Swapping side chains on a nanobody against a thioesterase

The target is a thioesterase, or possibly one domain of it, from unclassified Flavobacteriaceae. Its site is largely helical, mixing aromatic, polar and acidic side chains.

Target: MKSYNMTTEVLPEHIDALGHVNNIQYLYWVQYAAHNHWEALIQNIDKPLGVWVVRSHSITYKQAALMGDTLTLKTHVKQSRGVLSERIVEIFNAEQKLLAVCSTQWCYINPINQKPELIPDSILDLFE

Starting nanobody: QVQLVESGGGLVQAGGSLRLSCAASGRRSMAATMAWFRQAPGKEREFVAAVDFLFITKYADSVKGRFTISRDNAKNTVFLQMNSLKPEDTAVYYCAADRYLPNMYDEEGYDYWGQGTQVTVSS

A model of the two together, with the target as the first chain:
């Protein structure tokens, strides 16, 4: 199964009044990683494709990120069934410590009628 | 392949306002980040503002409080509302876009560029 890595930096605007990264910011990073992985997988596909809409997030915060950290976001699609795909995003600091883990349920949507659509085999093959 | 077309430039007096727009088209025209850069005569192109698909924005210090960037994800279109314009804002304004999330300030992170639209602010 294919995985994707990206890096990002913890900036002052990410820090809350207690000096820790805002918990909502982790979900932005989760969605950035998912976006970049999808774009990398489809970069050579010219055909119209469905769009992904979040059904749910389940995130566990293990250790705080610190201002100035360079984070590594690692992501893969764990499984897909019908119209749904489960994506895992893991967030690490520069010392390779796991800071957070998120499982996201993504729904494949037909952009014309905006209804859930079965994930085509050609798309499932991209995740392998 | 993404094509960017800017519009809305022109001549305006100092203190006035302009609204720029930039539409992205192509087979897959979804952009992770859309941005505006500008280049005054004899100067290097500089960052103005950017917005990502989750609506996170960044602004150059010189335009904060005066310019507002926004986007319409369904139309893959970015806008720049420019208020309280100064003669120093005179430049060619370029729309830029990328499929991946770049460092928003760094022009090297953008793969696609428009041809630019002239903004002229008279004293």
């Amino acid at each position: 199964m294919k995985s994707y890595n990206m890096t990002t930096e913890v900036l002052p605007e990410h820090i809350d009044a207690l000096g820790h990264v805002n918990n909502i910011q982790y979900l932005y990073w989760v969605q950035y990683a998912a976006h970049n992985h999808w774009e990398a997988l489809i970069q050579n596909i010219d055909k119209p494709l469905g769009v992904w809409v979040v059904r749910s997030h389940s995130i566990t915060y293990k250790q705080a990120a610190l201002m100035g950290d360079t984070l590594t976001l690692k992501t893969h699609v764990k499984q897909s069934r019908g119209v749904l795909s489960e994506r895992i995003v893991e967030i690490f600091n520069a010392e390779q410590k796991l800071l957070a883990v998120c499982s996201t349920q993504w729904c494949y949507i037909n952009p014309i009628n905006q209804k859930p659509e079965l994930i085509p085999d050609s798309i499932l093959d991209l995740f392998e | 392949q993404v094509q960017l077309v800017e519009s809305g430039g022109g001549l305006v007096q100092a203190g006035g306002s302009l609204r720029l727009s930039c539409a992205a088209s192509g087979r897959r025209s979804m952009a992770a980040t859309m941005a505006w850069f500008r280049q005054a005569p004899g100067k290097e192109r500089e960052f103005v503002a950017a917005v990502d698909f989750l609506f996170i924005t960044k602004y150059a210090d010189s335009v904060k409080g005066r310019f507002t960037i926004s986007r319409d994800n369904a139309k893959n279109t970015v806008f720049l509302q420019m208020n309280s314009l100064k003669p120093e804002d005179t430049a060619v304004y370029y729309c830029a876009a990328d499929r991946y999330l770049p460092n928003m300030y760094d022009e090297e992170g953008y793969d696609y560029w428009g041809q630019g639209t002239q903004v002229t602010v008279s004293s």

Nothing here is measured: every structure and outcome is a computed prediction. Numbering runs sequentially along each chain, without an antibody scheme. Swaps are always in the binder, and each variant is built from and compared with the incumbent, the best design so far.

Q: Binder Y100, in CDR3, touches target N36, E39 and A40, hydrogen-bonding to the backbone of E39 and A40; binder N103 has no steady partner. Rate Y100->I with N103->F as positive, negative or null for predicted affinity.

A: Strongly negative, most likely. The binder cannot be placed reliably, and the swaps' effects cannot be separated here.

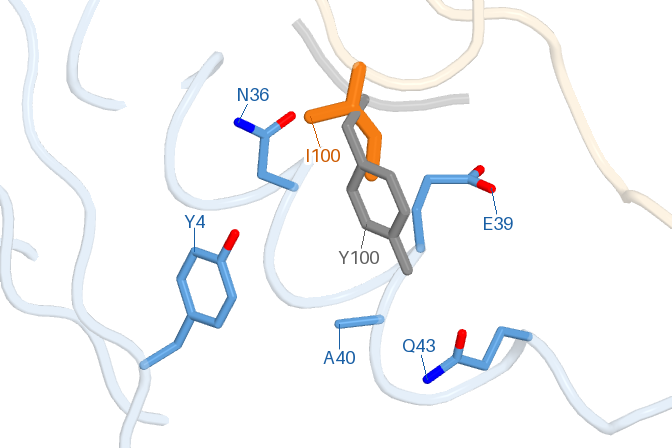
Y100->I near target N36, E39 and A40, with the old side chain gray, the new one orange and target residues blue. In every panel, a dashed line is a polar contact in that particular model; some don't hold up in repeat predictions, and the text doesn't count them.

Q: Neither binder M30, in CDR1, nor N103 steadily touches the target. Does M30->S with N103->F improve predicted binding?

A: No, it makes it far worse. No dependable complex emerges, which the old contacts do not explain.

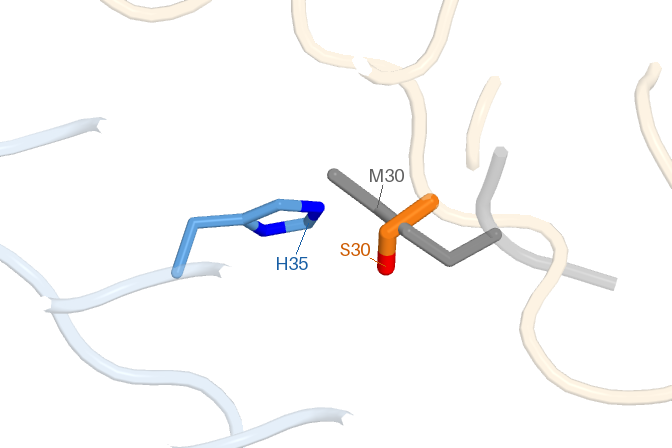
M30->S near target H35.

Q: Binder L101, in CDR3, rests against target Y32. Could L101->I with N103->F boost binding?

A: No, predicted binding likely falls sharply. Placement is again uncertain, and suspicion falls on the recurring N103->F.

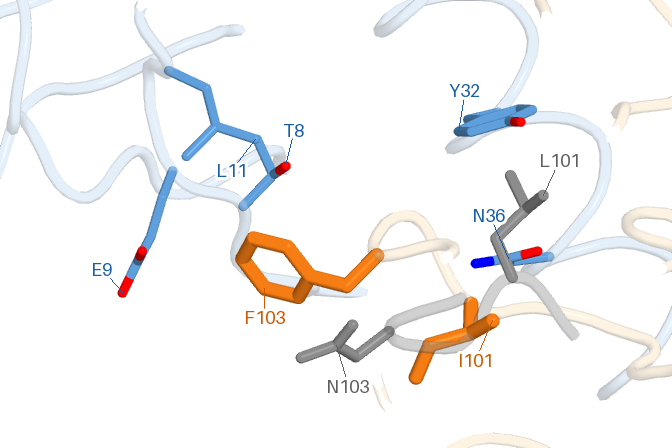
L101->I and N103->F with target T8, Y32 and N36.

Q: Rate N103->F alone, at that noncontacting CDR3 position, for predicted affinity.

A: Strongly negative, most likely. This swap suffices to unsettle the starting design's docking, perhaps indirectly through the shape of this version of the loop.

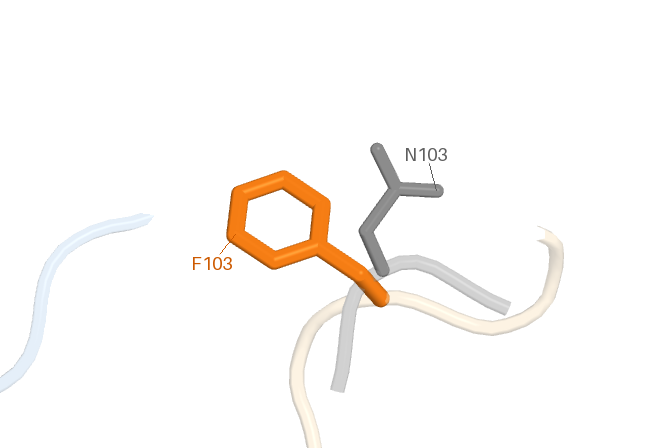
N103->F overlaid on the earlier pose, with no target residue near enough to draw.

Q: Binder Y100 lies along target N36, E39 and A40, and binder L101 against target Y32. Does Y100->G with L101->F improve predicted binding?

A: No, it makes it far worse, leaving no trustworthy pose. Glycine removes a side chain and may loosen the loop, though phenylalanine could also contribute.

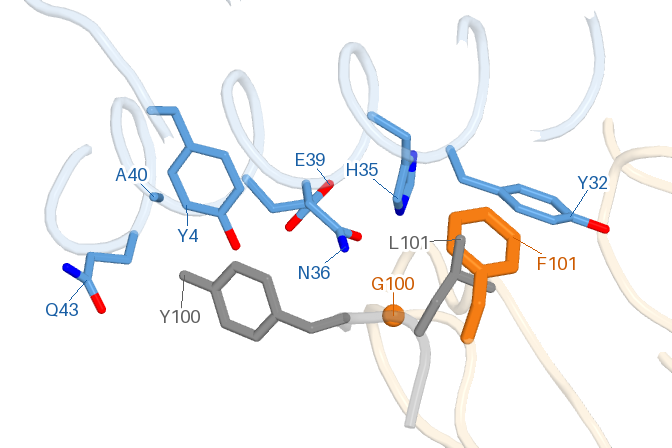
Y100->G and L101->F with target Y32, N36, E39 and A40.

Q: Starting from those same contacts, could Y100->I with L101->I boost binding?

A: Yes, predicted binding likely rises, and this becomes the incumbent. I100 keeps target N36 and E39 but gives up the tyrosine's hydrogen bonds. I101 keeps target Y32 and adds packing and a backbone hydrogen bond to target N36. Binder R99 gains a salt bridge to target E39, suggesting that the pair seats CDR3 better.

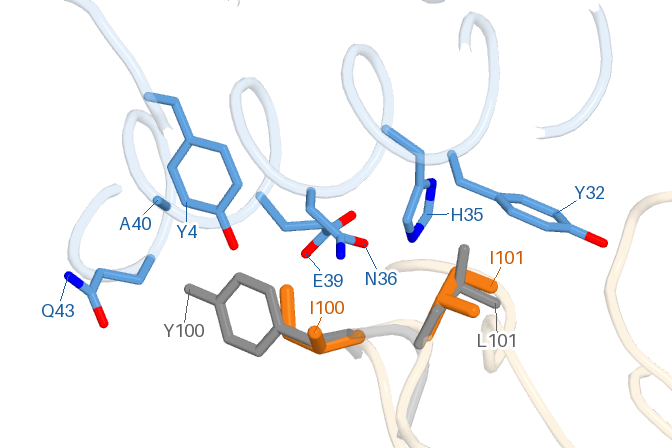
Y100->I and L101->I with target Y32, N36 and E39.

Q: Binder R28, in CDR1, touches target I42, and binder I101 meets target Y32 and N36. Rate R28->I with I101->F for predicted affinity.

A: Strongly negative, most likely. No convincing docking remains, and either loop could be responsible.

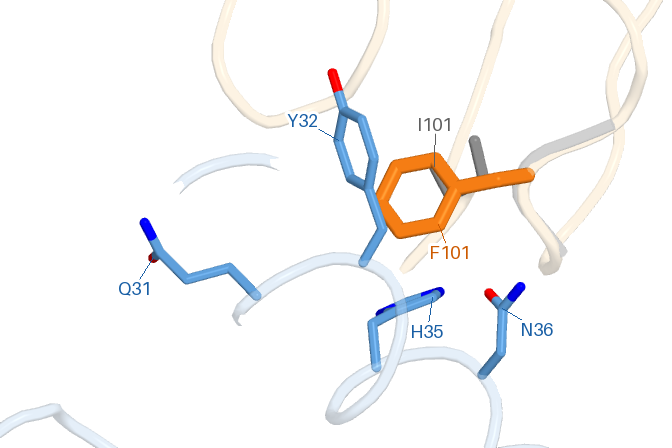
I101->F overlaid on the earlier pose, with target Y32, H35 and N36.

Q: Binder I100 touches target N36 and E39, beside binder I101 on target Y32 and N36. Does I100->L with I101->Y improve predicted binding?

A: Yes, and both swaps carry forward. L100 keeps the same partners, while Y101 retains target Y32 and the backbone bond to N36. Binder S29 and R99 gain hydrogen bonds to target E39, so the benefit may come from neighbors settling in.

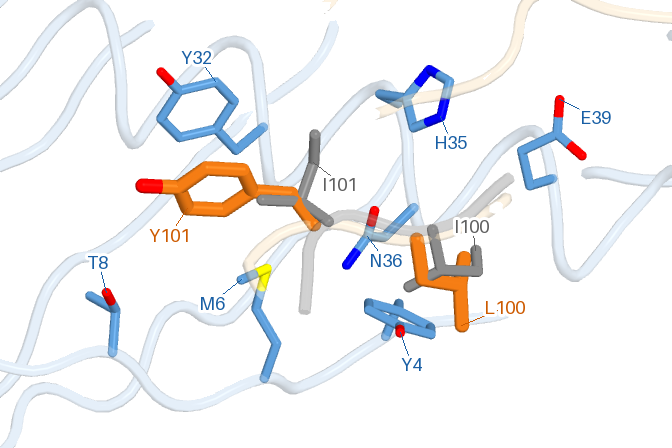
I100->L and I101->Y with target M6, Y32, N36 and E39.

Q: Binder D98, in CDR3, makes no lasting target contact. Could D98->Q boost binding?

A: Yes, predicted binding likely rises greatly, giving a new incumbent. Q98 has no steady partner either, so contacts do not explain it. Removing a negative charge may suit the acidic site or alter the loop's shape.

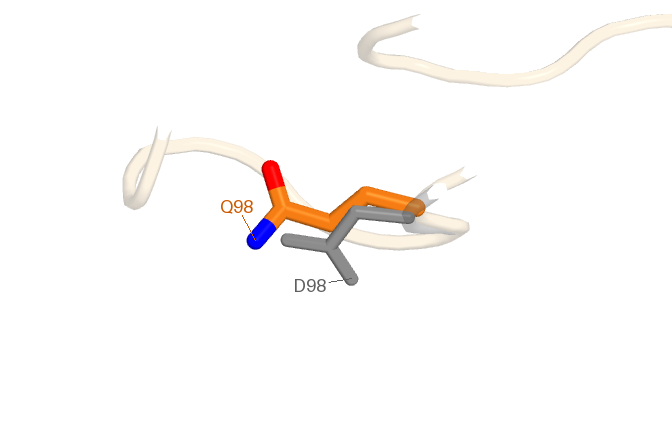
D98->Q, with no target residue near enough to draw.

Q: Binder A32, in CDR1, touches target H35. Binder R99 bonds through its backbone to that histidine and holds target E39 by a salt bridge and hydrogen bond. Rate A32->L with R99->V for predicted affinity.

A: Strongly negative, most likely. The binder's position becomes uncertain. Valine cannot form the salt bridge and leucine may crowd the histidine, but neither effect is isolated.

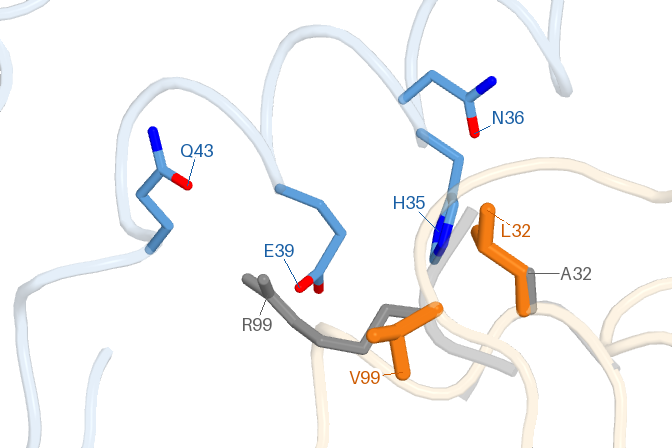
A32->L and R99->V overlaid on the earlier pose, with target H35 and E39.

Q: Binder L54, in CDR2, nestles among target Y28, Q31 and Y32; binder Y101 now meets target M6, Y32 and N36. Does L54->I with Y101->I improve predicted binding?

A: No, it makes it worse. I54 keeps its partners and binder F53 gains target Q31, but I101 misses target M6. Shorter reach may be the cost, though changed branching at 54 could matter too.

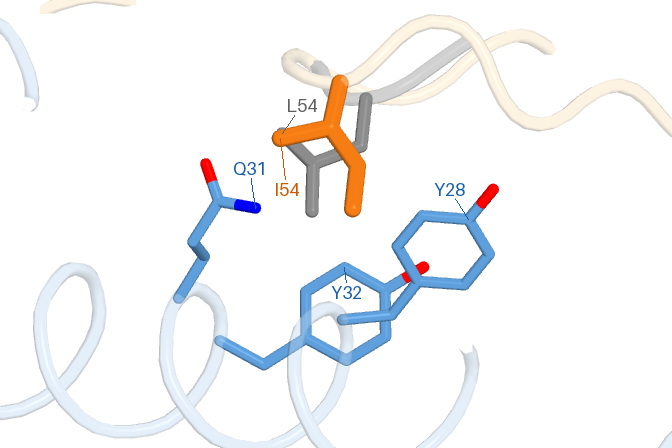
L54->I with target Y28, Q31 and Y32.

Q: From the same contacts, could L54->K with Y101->F boost binding?

A: No, predicted binding likely drops steeply, with no reliable arrangement. A charge may fit poorly among the target's tyrosines, although losing the hydroxyl at binder 101 may also count.

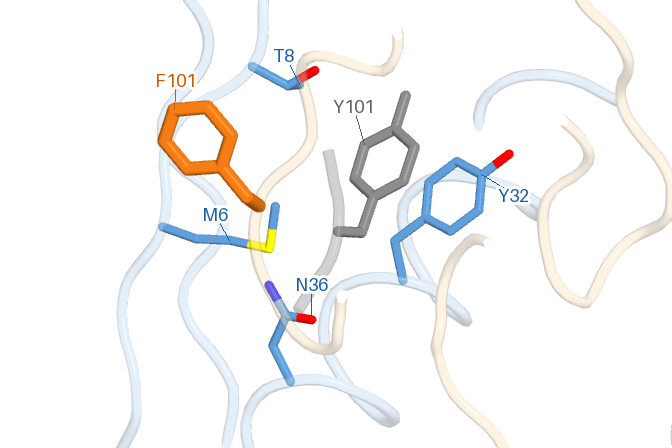
Y101->F overlaid on the earlier pose, with target M6, T8, Y32 and N36.

Q: In CDR2, binder F53 leans on target Y32 and H35, and binder I56 on target Y28. Rate F53->V with I56->L for predicted affinity.

A: Strongly negative, most likely. Binder V53 holds no steady partner, L56 only skims target Y28 and Y32, and binder D52 stops packing against Y32. Valine seems too short to replace the ring, though the leucine may share the cost.

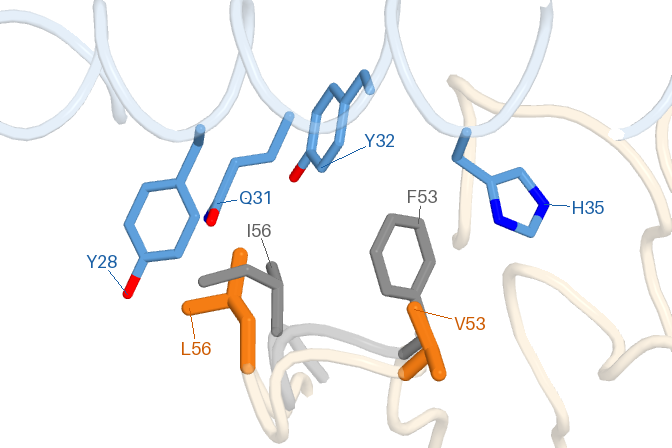
F53->V and I56->L with target Y28, Y32 and H35.

Q: Binder L54 sits against target Y28, Q31 and Y32, and binder Y101 meets target M6, Y32 and N36. Does L54->R with Y101->I improve predicted binding?

A: No, it makes it far worse. The binder docks differently, with R54 grazing target V53 and Q114, and I101 brushing target W52. Since I101 keeps the original site when paired with I54, the long, charged arginine is the likelier cause.

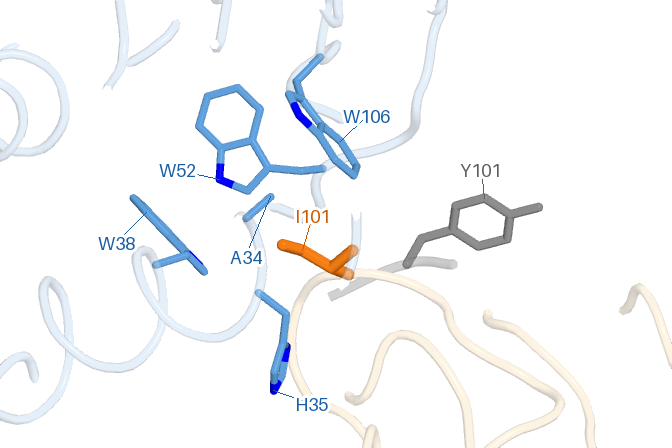
Y101->I, with the old binder overlaid on the new pose, near target H35, W38 and W52.

Q: Binder R99 engages target H35 through its backbone and target E39 through its side chain. Could R99->K boost binding?

A: No, predicted binding likely falls. K99 keeps the backbone bond but loses both links to target E39. Arginine's longer reach and extra hydrogen-bond donors probably matter beyond charge alone.

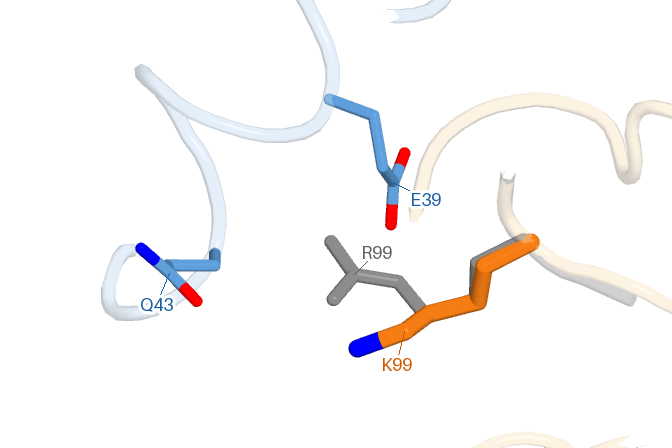
R99->K with target E39 and Q43.

Q: Binder Y101 contacts target M6, Y32 and N36, while binder N103 has no lasting partner. Rate Y101->W with N103->F for predicted affinity.

A: Positive, most likely, and both swaps join the incumbent. W101 keeps those partners and adds target T8, plausibly through its larger ring system. F103 makes no steady contact. It harms the starting design, yet the remodeled loop apparently accommodates it; whether it helps is unresolved.

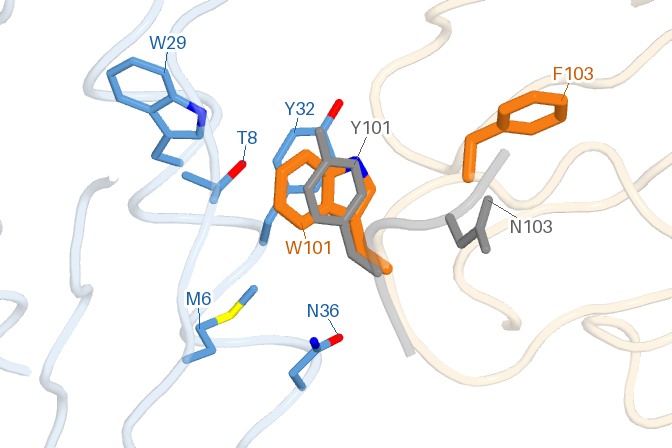
Y101->W and N103->F with target M6, T8, Y32 and N36.

Q: Binder F53 rests on target Y32 and H35, and binder R99 bonds to target H35 and E39. Does F53->L with R99->K improve predicted binding?

A: No, it makes it far worse. K99 keeps both partners and binder W101 gains target H35, but L53 only brushes that histidine. Binder A32 loses target H35, and binder D52 loses target Y32. The missing ring probably loosens this patch, although lysine is also costly alone.

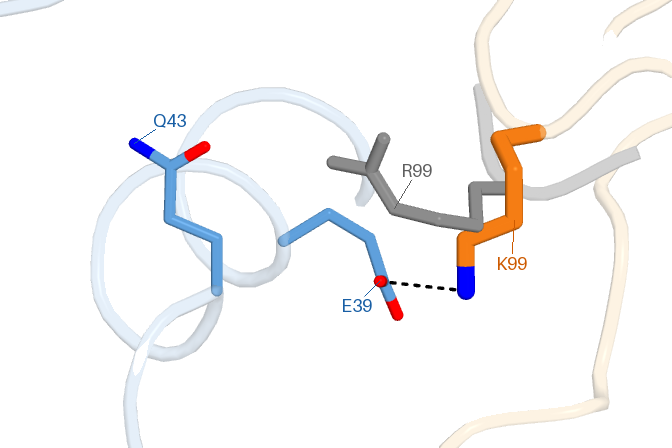
R99->K with target E39 and Q43.

The best design overall carries D98->Q, Y100->L, L101->W and N103->F. It is predicted to bind far better than the start, with a confidently modeled interface.

Final nanobody: QVQLVESGGGLVQAGGSLRLSCAASGRRSMAATMAWFRQAPGKEREFVAAVDFLFITKYADSVKGRFTISRDNAKNTVFLQMNSLKPEDTAVYYCAAQRLWPFMYDEEGYDYWGQGTQVTVSS

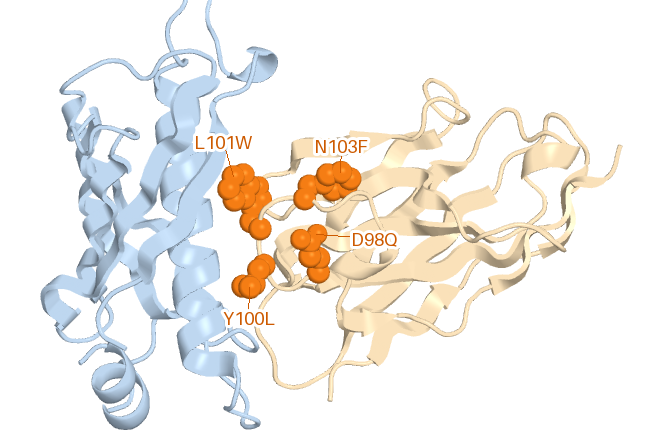
The final complex, with the target pale blue, the binder pale orange and changed side chains as orange spheres.

The predictions favor a binder that surrounds target Y32 with nonpolar side chains and answers nearby acids with polar ones. In CDR2, that means aromatic F53 against target Y32 and H35, aliphatic L54 and I56 over target Y28, D52 hydrogen-bonded to target Y32, and K58 paired with target E13. CDR1 supplies small A32 beside target H35 and S29 bonded to target E39.

In CDR3, they favor neutral glutamine at 98, arginine at 99 for target E39, leucine at 100 along target N36 and E39, and tryptophan at 101 spanning target M6, T8 and Y32. They disfavor replacing binder R99 or putting F103 into the original loop. On the weaker evidence of paired swaps, they also disfavor shrinking binder 53, charging 54, enlarging 32, glycine at 100 and phenylalanine at 101.